Biochemist: The target is a 4Fe-4S ferredoxin-type domain-containing protein from unclassified Elusimicrobiota, possibly just one domain of it, and the binder is a nanobody.

Target sequence: MTSEQLRMLAALMEIELEFLEECVRCGAVCLEEQPESGPELTPAQLARLRRLQRLCRSLDIDVFAGCIIVDLLDRMDELQSELQRRRGRDESSFGSAGAPPD

Starting nanobody: QVQLQESGGGLVQAGGSLRLSCAASGSSISNDAVGWYRQAPGKQRELVAAIKSDGTTLYANSVKGRFTISRDNAANTVYLQMNSLKPEDTAVYYCNVVRFEDPDVTPSYWGQGTQVTVSS

This is the structural model for those sequences.
Amino acid sequence: MTSEQLRMLAALMEIELEFLEECVRCGAVCLEEQPESGPELTPAQLARLRRLQRLCRSLDIDVFAGCIIVDLLDRMDELQSELQRRRGRDESSFGSAGAPPD
Amino acid sequence: QVQLQESGGGLVQAGGSLRLSCAASGSSISNDAVGWYRQAPGKQRELVAAIKSDGTTLYANSVKGRFTISRDNAANTVYLQMNSLKPEDTAVYYCNVVRFEDPDVTPSYWGQGTQVTVSS
Repeated sequence: MTSEQLRMLAALMEIELEFLEECVRCGAVCLEEQPESGPELTPAQLARLRRLQRLCRSLDIDVFAGCIIVDLLDRMDELQSELQRRRGRDESSFGSAGAPPD
Repeated sequence: QVQLQESGGGLVQAGGSLRLSCAASGSSISNDAVGWYRQAPGKQRELVAAIKSDGTTLYANSVKGRFTISRDNAANTVYLQMNSLKPEDTAVYYCNVVRFEDPDVTPSYWGQGTQVTVSS
């Protein structure tokens, strides 16, 4: 990707150029994974960048630290979802959502 | 939900002009960012012009001075005026609308594209 294309992409997506450059350098986004697509961000990549930007601003941390936190939060969401599916199935097997608490 | 329809493409001789339209339906795009991309056969898609929500415009160096992006909010349409066309401009042109509704969700919408062919 050329520097010009990256600048234009940042402007189109309303992302600070310096932040986007850091994300590419740190591997938080890979703009060259699709040989025919060129310099576009998928909706999933853009959502991830927006989440990361908000986190870095809120916690006053750099992009690398922010990426670690976002990855951990994604992992926690996956595990929590799996636990709810397993608990929901077990509770359904015993009848109701109001199954005895203790 | 936004649906986009590009139009205005066609065959034109070098030095000629075309105006592409990206008409939106379903909701207003007056506050959205809009980009025009092009993809020539065997090449990567490239962003050639953009207009931001505040009206700021940007152009790739290869089209600067020849292409003009503009927005008509009353018509819910974005235009790409292409002057002094060259054979190198031959490509399928796509418009892309980027909407910032939610910090964790940034939907974008693509048209189906319109073919521009510039003959020598």

How does the starting design sit on the target?

Structural biologist: Every structure and effect described here is computed from a prediction of how the two proteins meet, not measured. Numbering runs sequentially along each chain and follows no antibody scheme.

The nanobody gathers A33, Y37, L47, A50 and V98 around L12, on a target helix. Its CDR3 covers target M13 and E14 with F100, then reaches another helix, where T106 rests on target L46 and D104 forms a salt bridge with target R54. In the framework, N61 hydrogen-bonds to target E4 and R45 pairs with target E40.

Biochemist: What does F100E+P103D do in CDR3?

Structural biologist: The modelled interface deteriorates sharply. Binder F100 originally lies against target M13 and E14, while P103 only grazes target R50 and R54. The variant has no reliable placement. Putting an acid beside E14 in place of an aromatic ring could cost packing and add repulsion, but the two edits cannot be separated. The starting design remains the current lead.

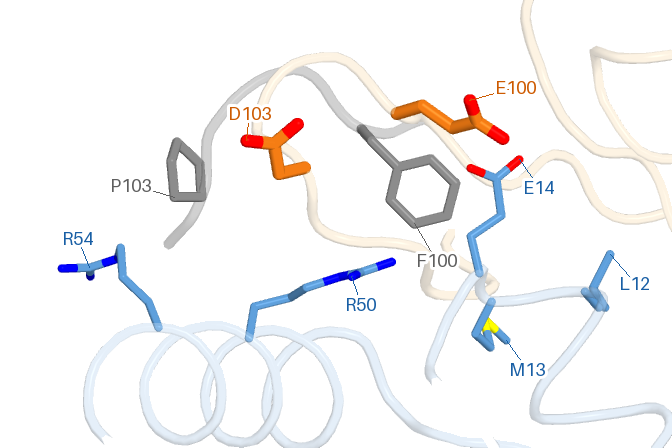
F100E+P103D is laid onto the earlier pose, with old side chains gray, new ones orange, and target L12, M13, E14, R50 and R54 blue. These views use one predicted model apiece and draw its polar contacts as dashes; a bond that most other predictions lack is treated as absent in the text.

Biochemist: And T106D, further along that loop?

Structural biologist: It is predicted to impair binding and is dropped. Threonine touches target L46, whereas the aspartate variant cannot be placed with confidence. A charged carboxylate is probably a poor neighbour for that leucine.

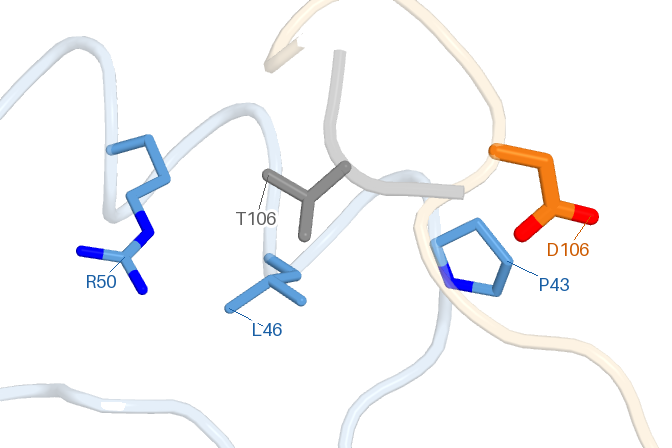
T106D is overlaid on the earlier pose beside target P43, L46 and R50.

Biochemist: What about A33Y in CDR1?

Structural biologist: That variant is a far poorer predicted binder, so alanine stays. Its methyl group sits against target L12, and with tyrosine no convincing arrangement emerges. I infer that there is little spare room here.

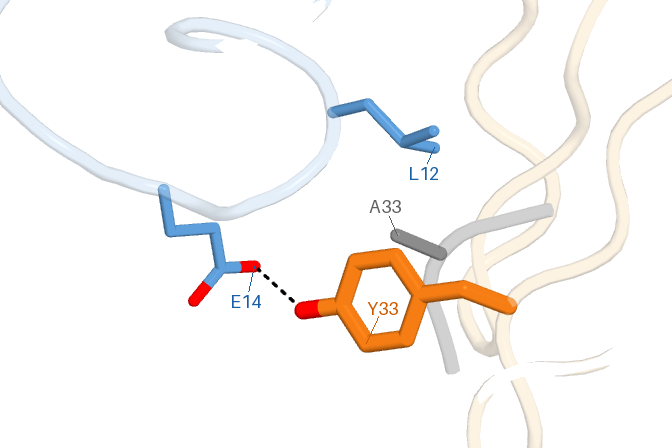
A33Y is shown with target L12 and E14.

Biochemist: How does L58Q in CDR2 fare?

Structural biologist: The modelled interface improves, and this becomes the current lead. Leucine contacts only target A11. Glutamine keeps that contact, adds packing against target M8 and hydrogen-bonds to target R7. It seems to suit the edge of a nonpolar patch, where its methylenes can pack while its amide finds a polar partner.

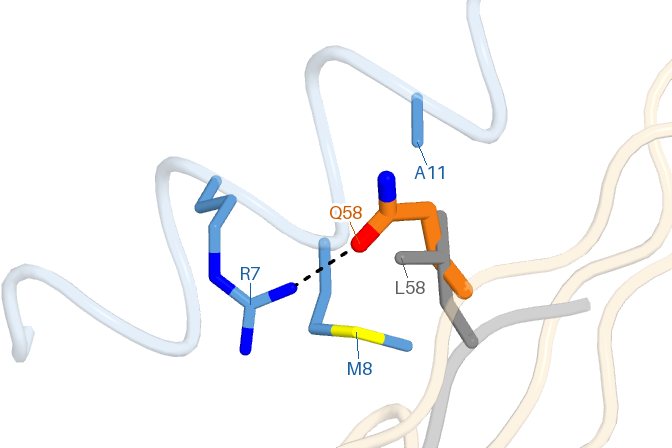
L58Q appears with target R7, M8 and A11.

Biochemist: What happens with Y59K+T106F, spanning CDR2 and CDR3?

Structural biologist: The pair is predicted to improve binding, and both edits join the current lead. Binder position 59 bonds to target R7 through its backbone with either side chain. F106 keeps the contact with target L46 and extends to A47 and R50, plausibly because a broad ring covers more of the helix than threonine can.

Elsewhere, binder Y37 gains a hydrogen bond to the backbone of target P39, and binder Q44 and W110 meet target P35 and E40, respectively. The contacts point toward F106, though this variant alone cannot assign the credit.

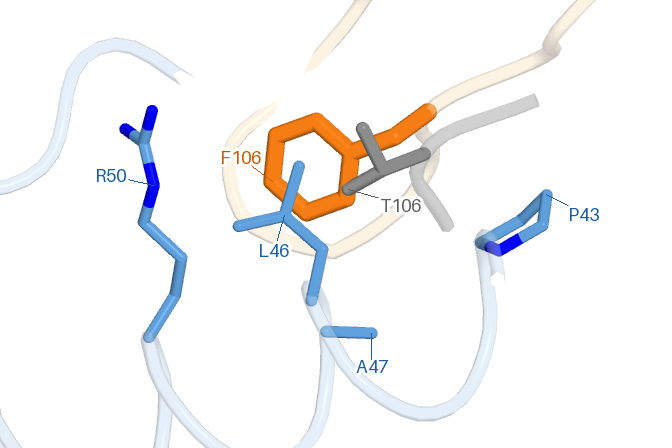
T106F is drawn with target P43, L46, A47 and R50.

Biochemist: What does F100M do in CDR3?

Structural biologist: It makes the nanobody less likely to bind, by the model. Phenylalanine touches target M13 and E14, but methionine retains only E14. Some contacts appear elsewhere, including binder P107 against target P43, while the bonds from binder Y37 to target P39 and binder K59 to target R7 disappear. The flat ring may seat the loop better than a flexible chain, and F100 stays.

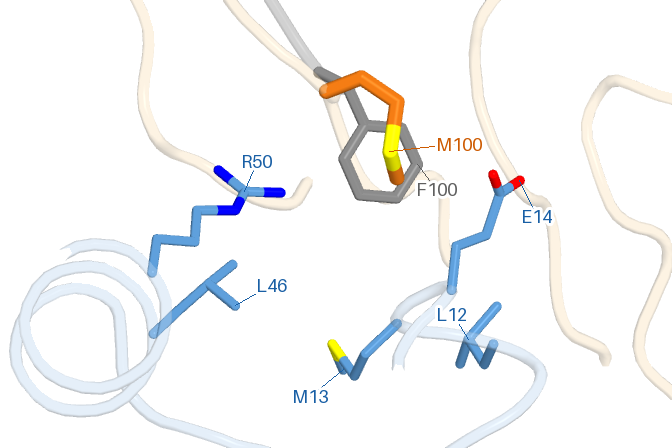
F100M is shown among target L12, M13, E14, L46 and R50.

Biochemist: And K52R in CDR2?

Structural biologist: It is predicted to be very harmful here and is not kept. Both side chains are positive and both touch target A11 and E14, so the local contacts do not explain the drop. Further away, binder Y37 loses its hold on target P39, and binder K59 loses its backbone bond to target R7.

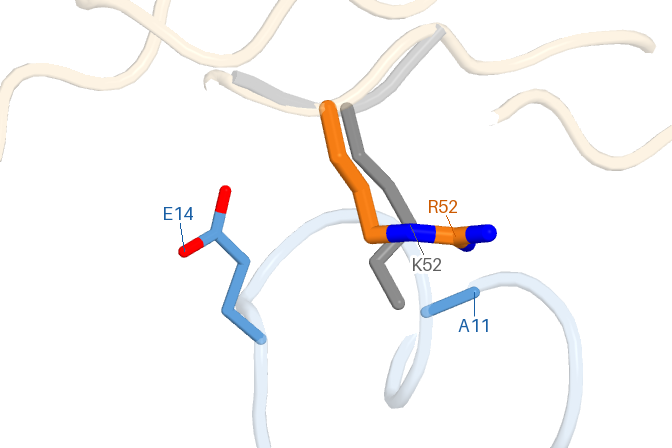
K52R appears beside target A11 and E14.

Biochemist: What about editing two neighbours, K52T+S53L?

Structural biologist: The result is a poorer predicted binder, leaving the current lead in place. T52 still reaches target A11 but no longer E14. L53 keeps the backbone bond to E14 and leans against it, but cannot make serine's side-chain hydrogen bond. The same bonds to target P39 and R7 also go. Depriving E14 of polar partners may matter, although neither edit is isolated.

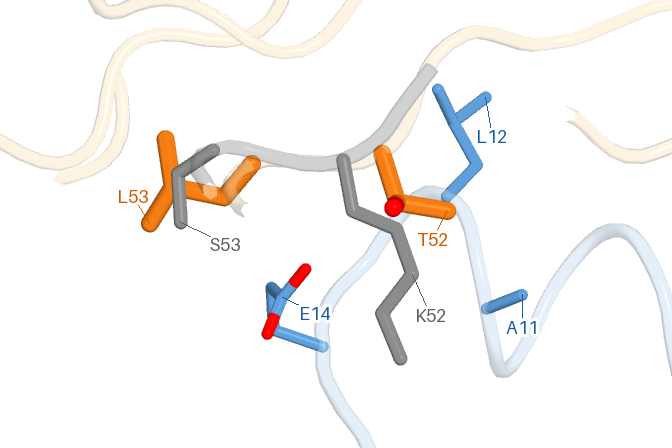
K52T+S53L is shown with target A11, L12 and E14.

Biochemist: How does S53Y+S108N come out?

Structural biologist: Predicted binding is severely impaired, and neither edit is retained. In the current lead, S53 hydrogen-bonds to target E14 and S108, in CDR3, touches target P43. Both replacements are larger, so crowding is possible, but there is no dependable pose to show where.

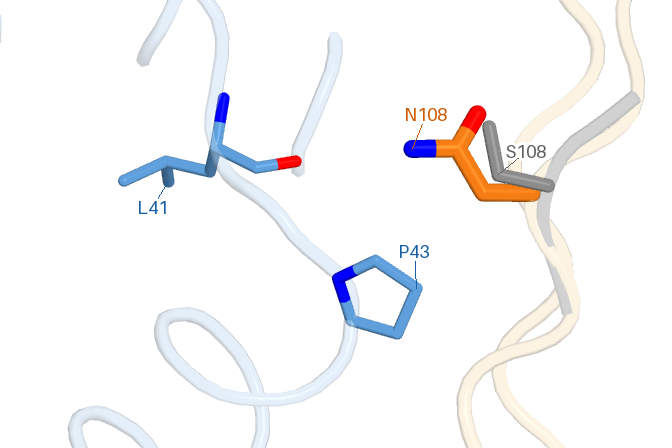
S108N is drawn with target L41 and P43.

Biochemist: What about V98P, near the start of CDR3?

Structural biologist: The model makes this variant much less likely to bind, so valine stays. V98 nestles against target L12 and M13, while the proline variant has no clear placement. Proline removes a backbone NH and restricts the chain, which could distort the base of the loop as well as its packing.

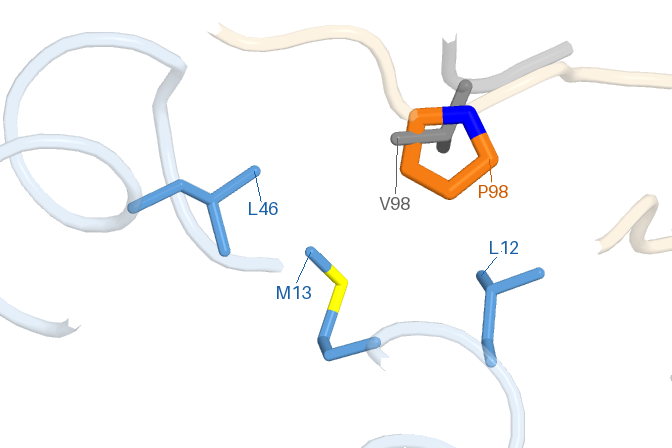
V98P appears with target L12, M13 and L46.

Biochemist: And K52Y+K59W in CDR2?

Structural biologist: The modelled interface deteriorates greatly, and both lysines remain. K52 lies against target A11 and E14, and K59 makes its backbone bond to target R7. Where the aromatic replacements would sit is uncertain. Their bulk or the loss of positive charge could be responsible.

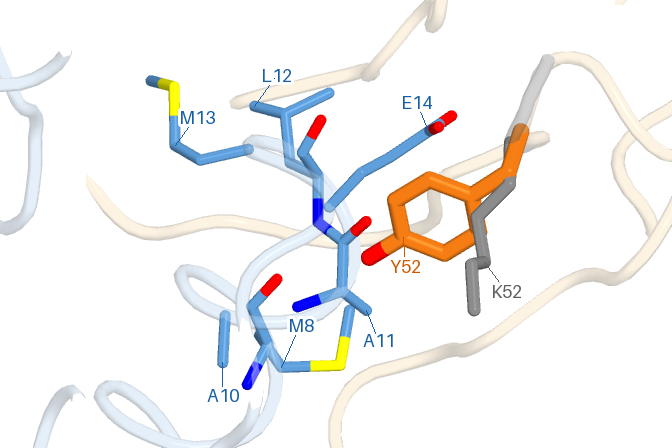
K52Y is superimposed on the earlier pose near target M8, A11, L12 and E14.

Biochemist: What does S53R do?

Structural biologist: It is predicted to be harmless, with no real gain, so the current lead keeps serine. Arginine preserves the backbone bond to target E14 and replaces the hydroxyl's hydrogen bond with packing and a salt bridge. Meanwhile, binder P103 loses its backbone bond to target R54. Either polar partner appears acceptable to E14, and a new salt bridge need not bring a net benefit.

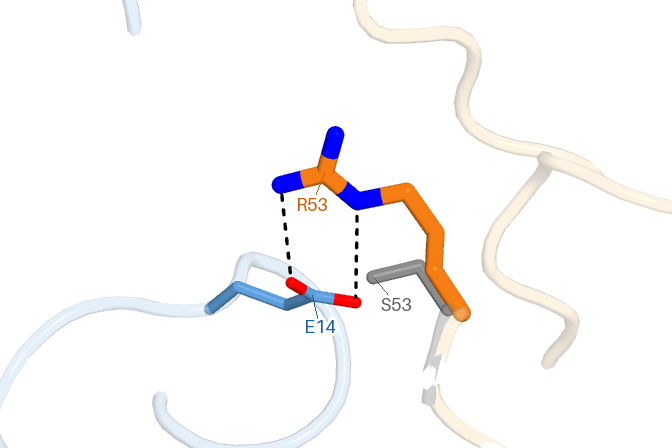
S53R is shown beside target E14.

Biochemist: How about A33T in CDR1?

Structural biologist: This is a much poorer predicted binder and is set aside. Alanine's contact with target L12 gives way to a complex that cannot be confidently positioned. Since both threonine and tyrosine fare badly, the site probably needs a very small side chain.

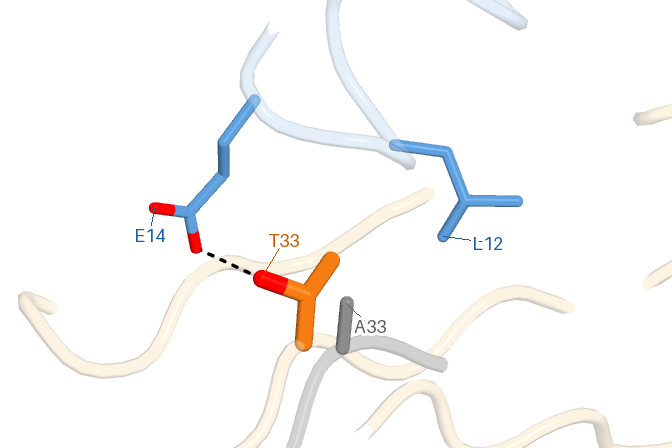
A33T is drawn with target L12 and E14.

Biochemist: What happens with P103Q in CDR3?

Structural biologist: The edit is predicted to be helpful and enters the current lead. Glutamine keeps proline's backbone hydrogen bond to target R54 and also lies against that arginine. Its longer, neutral side chain may supply useful contact, or the loop may settle better without proline's constraint.

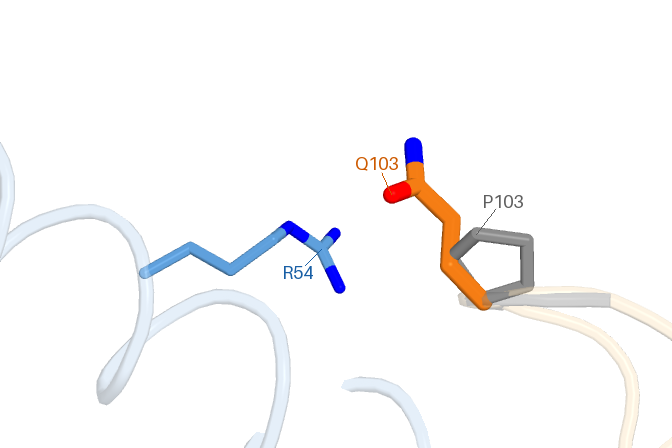
P103Q appears with target R54.

Biochemist: On that background, what does K52R+K59Y do?

Structural biologist: The modelled interface is about as good as before, and the pair is not adopted. In the current lead, K52 now touches only target E14. Arginine keeps that contact and adds a hydrogen bond to the backbone of target A11. Y59 makes the same backbone bond to target R7 as lysine.

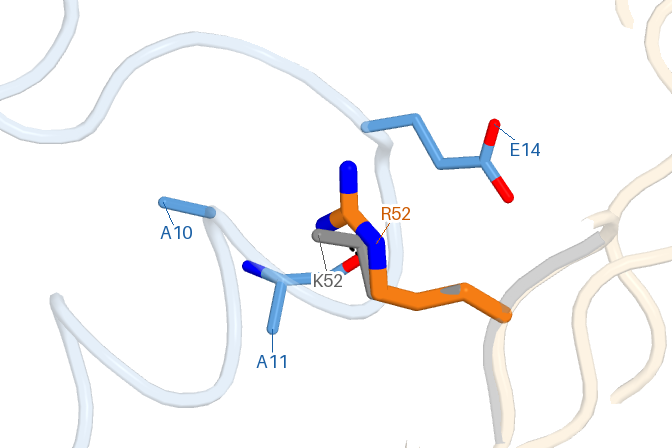
K52R, from the paired variant, is shown with target A10, A11 and E14.

Biochemist: And K52R alone, with Q103 present?

Structural biologist: Predicted binding is essentially unchanged, so lysine stays. R52 again bonds to the backbone of target A11, and it touches both A11 and E14. The same edit is predicted to be very harmful when the binder has P103, so its effect seems to depend on the rest of the design, perhaps through small shifts in seating.

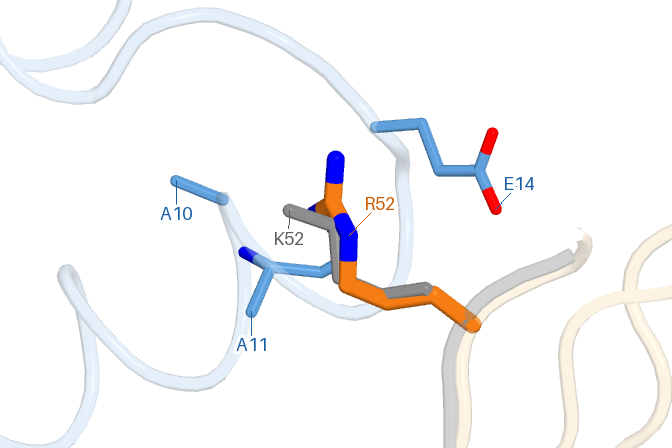
K52R alone is drawn with target A10, A11 and E14.

Biochemist: What about K52L+F106L?

Structural biologist: Together they are predicted to impair binding severely, and both are discarded. The current lead has K52 against target E14 and F106 across target L46, A47 and R50, but the variant has no trustworthy pose. It removes a positive charge near an acid and shrinks a packing surface, and either could contribute.

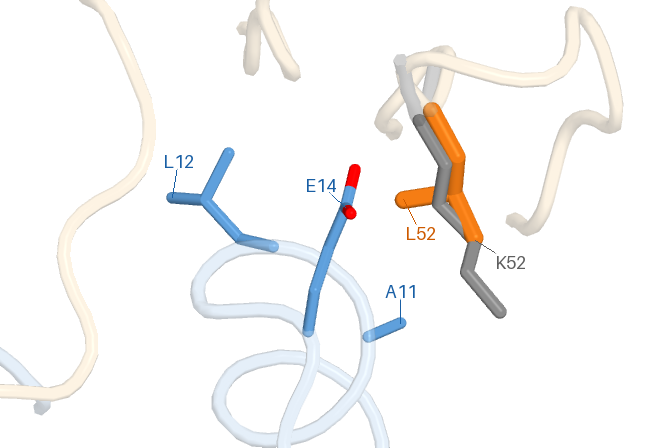
K52L is laid onto the earlier pose beside target A11, L12 and E14.

Biochemist: What does K59Y do by itself?

Structural biologist: Restoring tyrosine is predicted to be harmless, with no advantage, and K59 is retained. The bond to target R7 survives, as expected for a backbone contact. This suggests that T106F supplies the gain in Y59K+T106F, although the background now includes Q103.

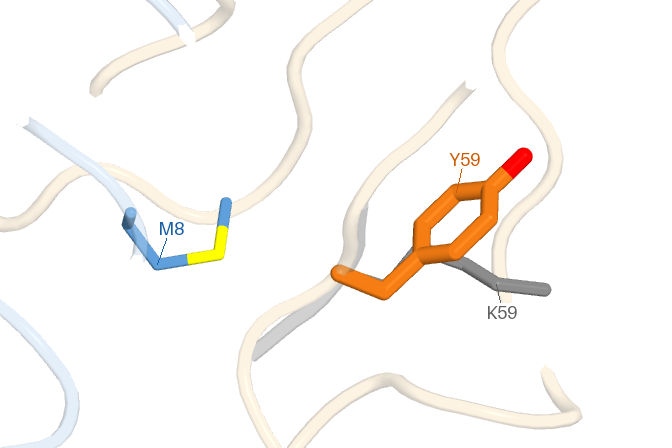
K59Y is shown with target M8.

Biochemist: Which design is best overall?

Structural biologist: The one carrying L58Q+Y59K+P103Q+T106F. It is a far better predicted binder than the starting design, though confidence in its modelled interface is only moderate.

Final sequence: QVQLQESGGGLVQAGGSLRLSCAASGSSISNDAVGWYRQAPGKQRELVAAIKSDGTTQKANSVKGRFTISRDNAANTVYLQMNSLKPEDTAVYYCNVVRFEDQDVFPSYWGQGTQVTVSS

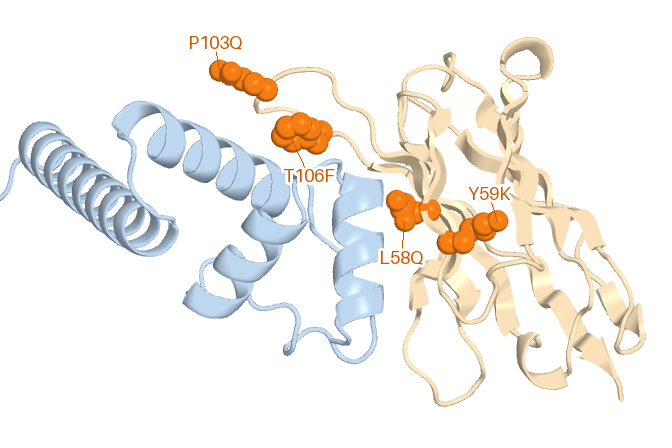
The whole final complex shows the target in pale blue and the binder in pale orange, with side chains that differ from the start as orange spheres.

Biochemist: What does this target want from a binder?

Structural biologist: The predictions favor close nonpolar packing around target L12 and M13, with a tiny alanine at binder position 33, valine at 98 and an aromatic ring at 100. Binder Y37, L47 and A50 complete that patch, although no variant tests them. Beside it, target E14 appears to prefer polar company: serine or arginine at binder position 53, and lysine at 52, where arginine is tolerated only in some backgrounds.

The predicted gains come from extending existing contacts. Binder Q58 both packs and bonds to target R7, F106 spreads over target L46, A47 and R50, and Q103 rests against target R54, beside the salt bridges from binder D104 to target R51 and R54. Binder position 59 works through its backbone and accepts lysine or tyrosine.

The predictions argue against larger residues at 33, proline at 98, methionine at 100 and aspartate at 106. They also disfavor acids at 100 and 103 together, and uncharged replacements at 52 or bulky hydrophobic ones at 53, though that evidence comes only from paired edits.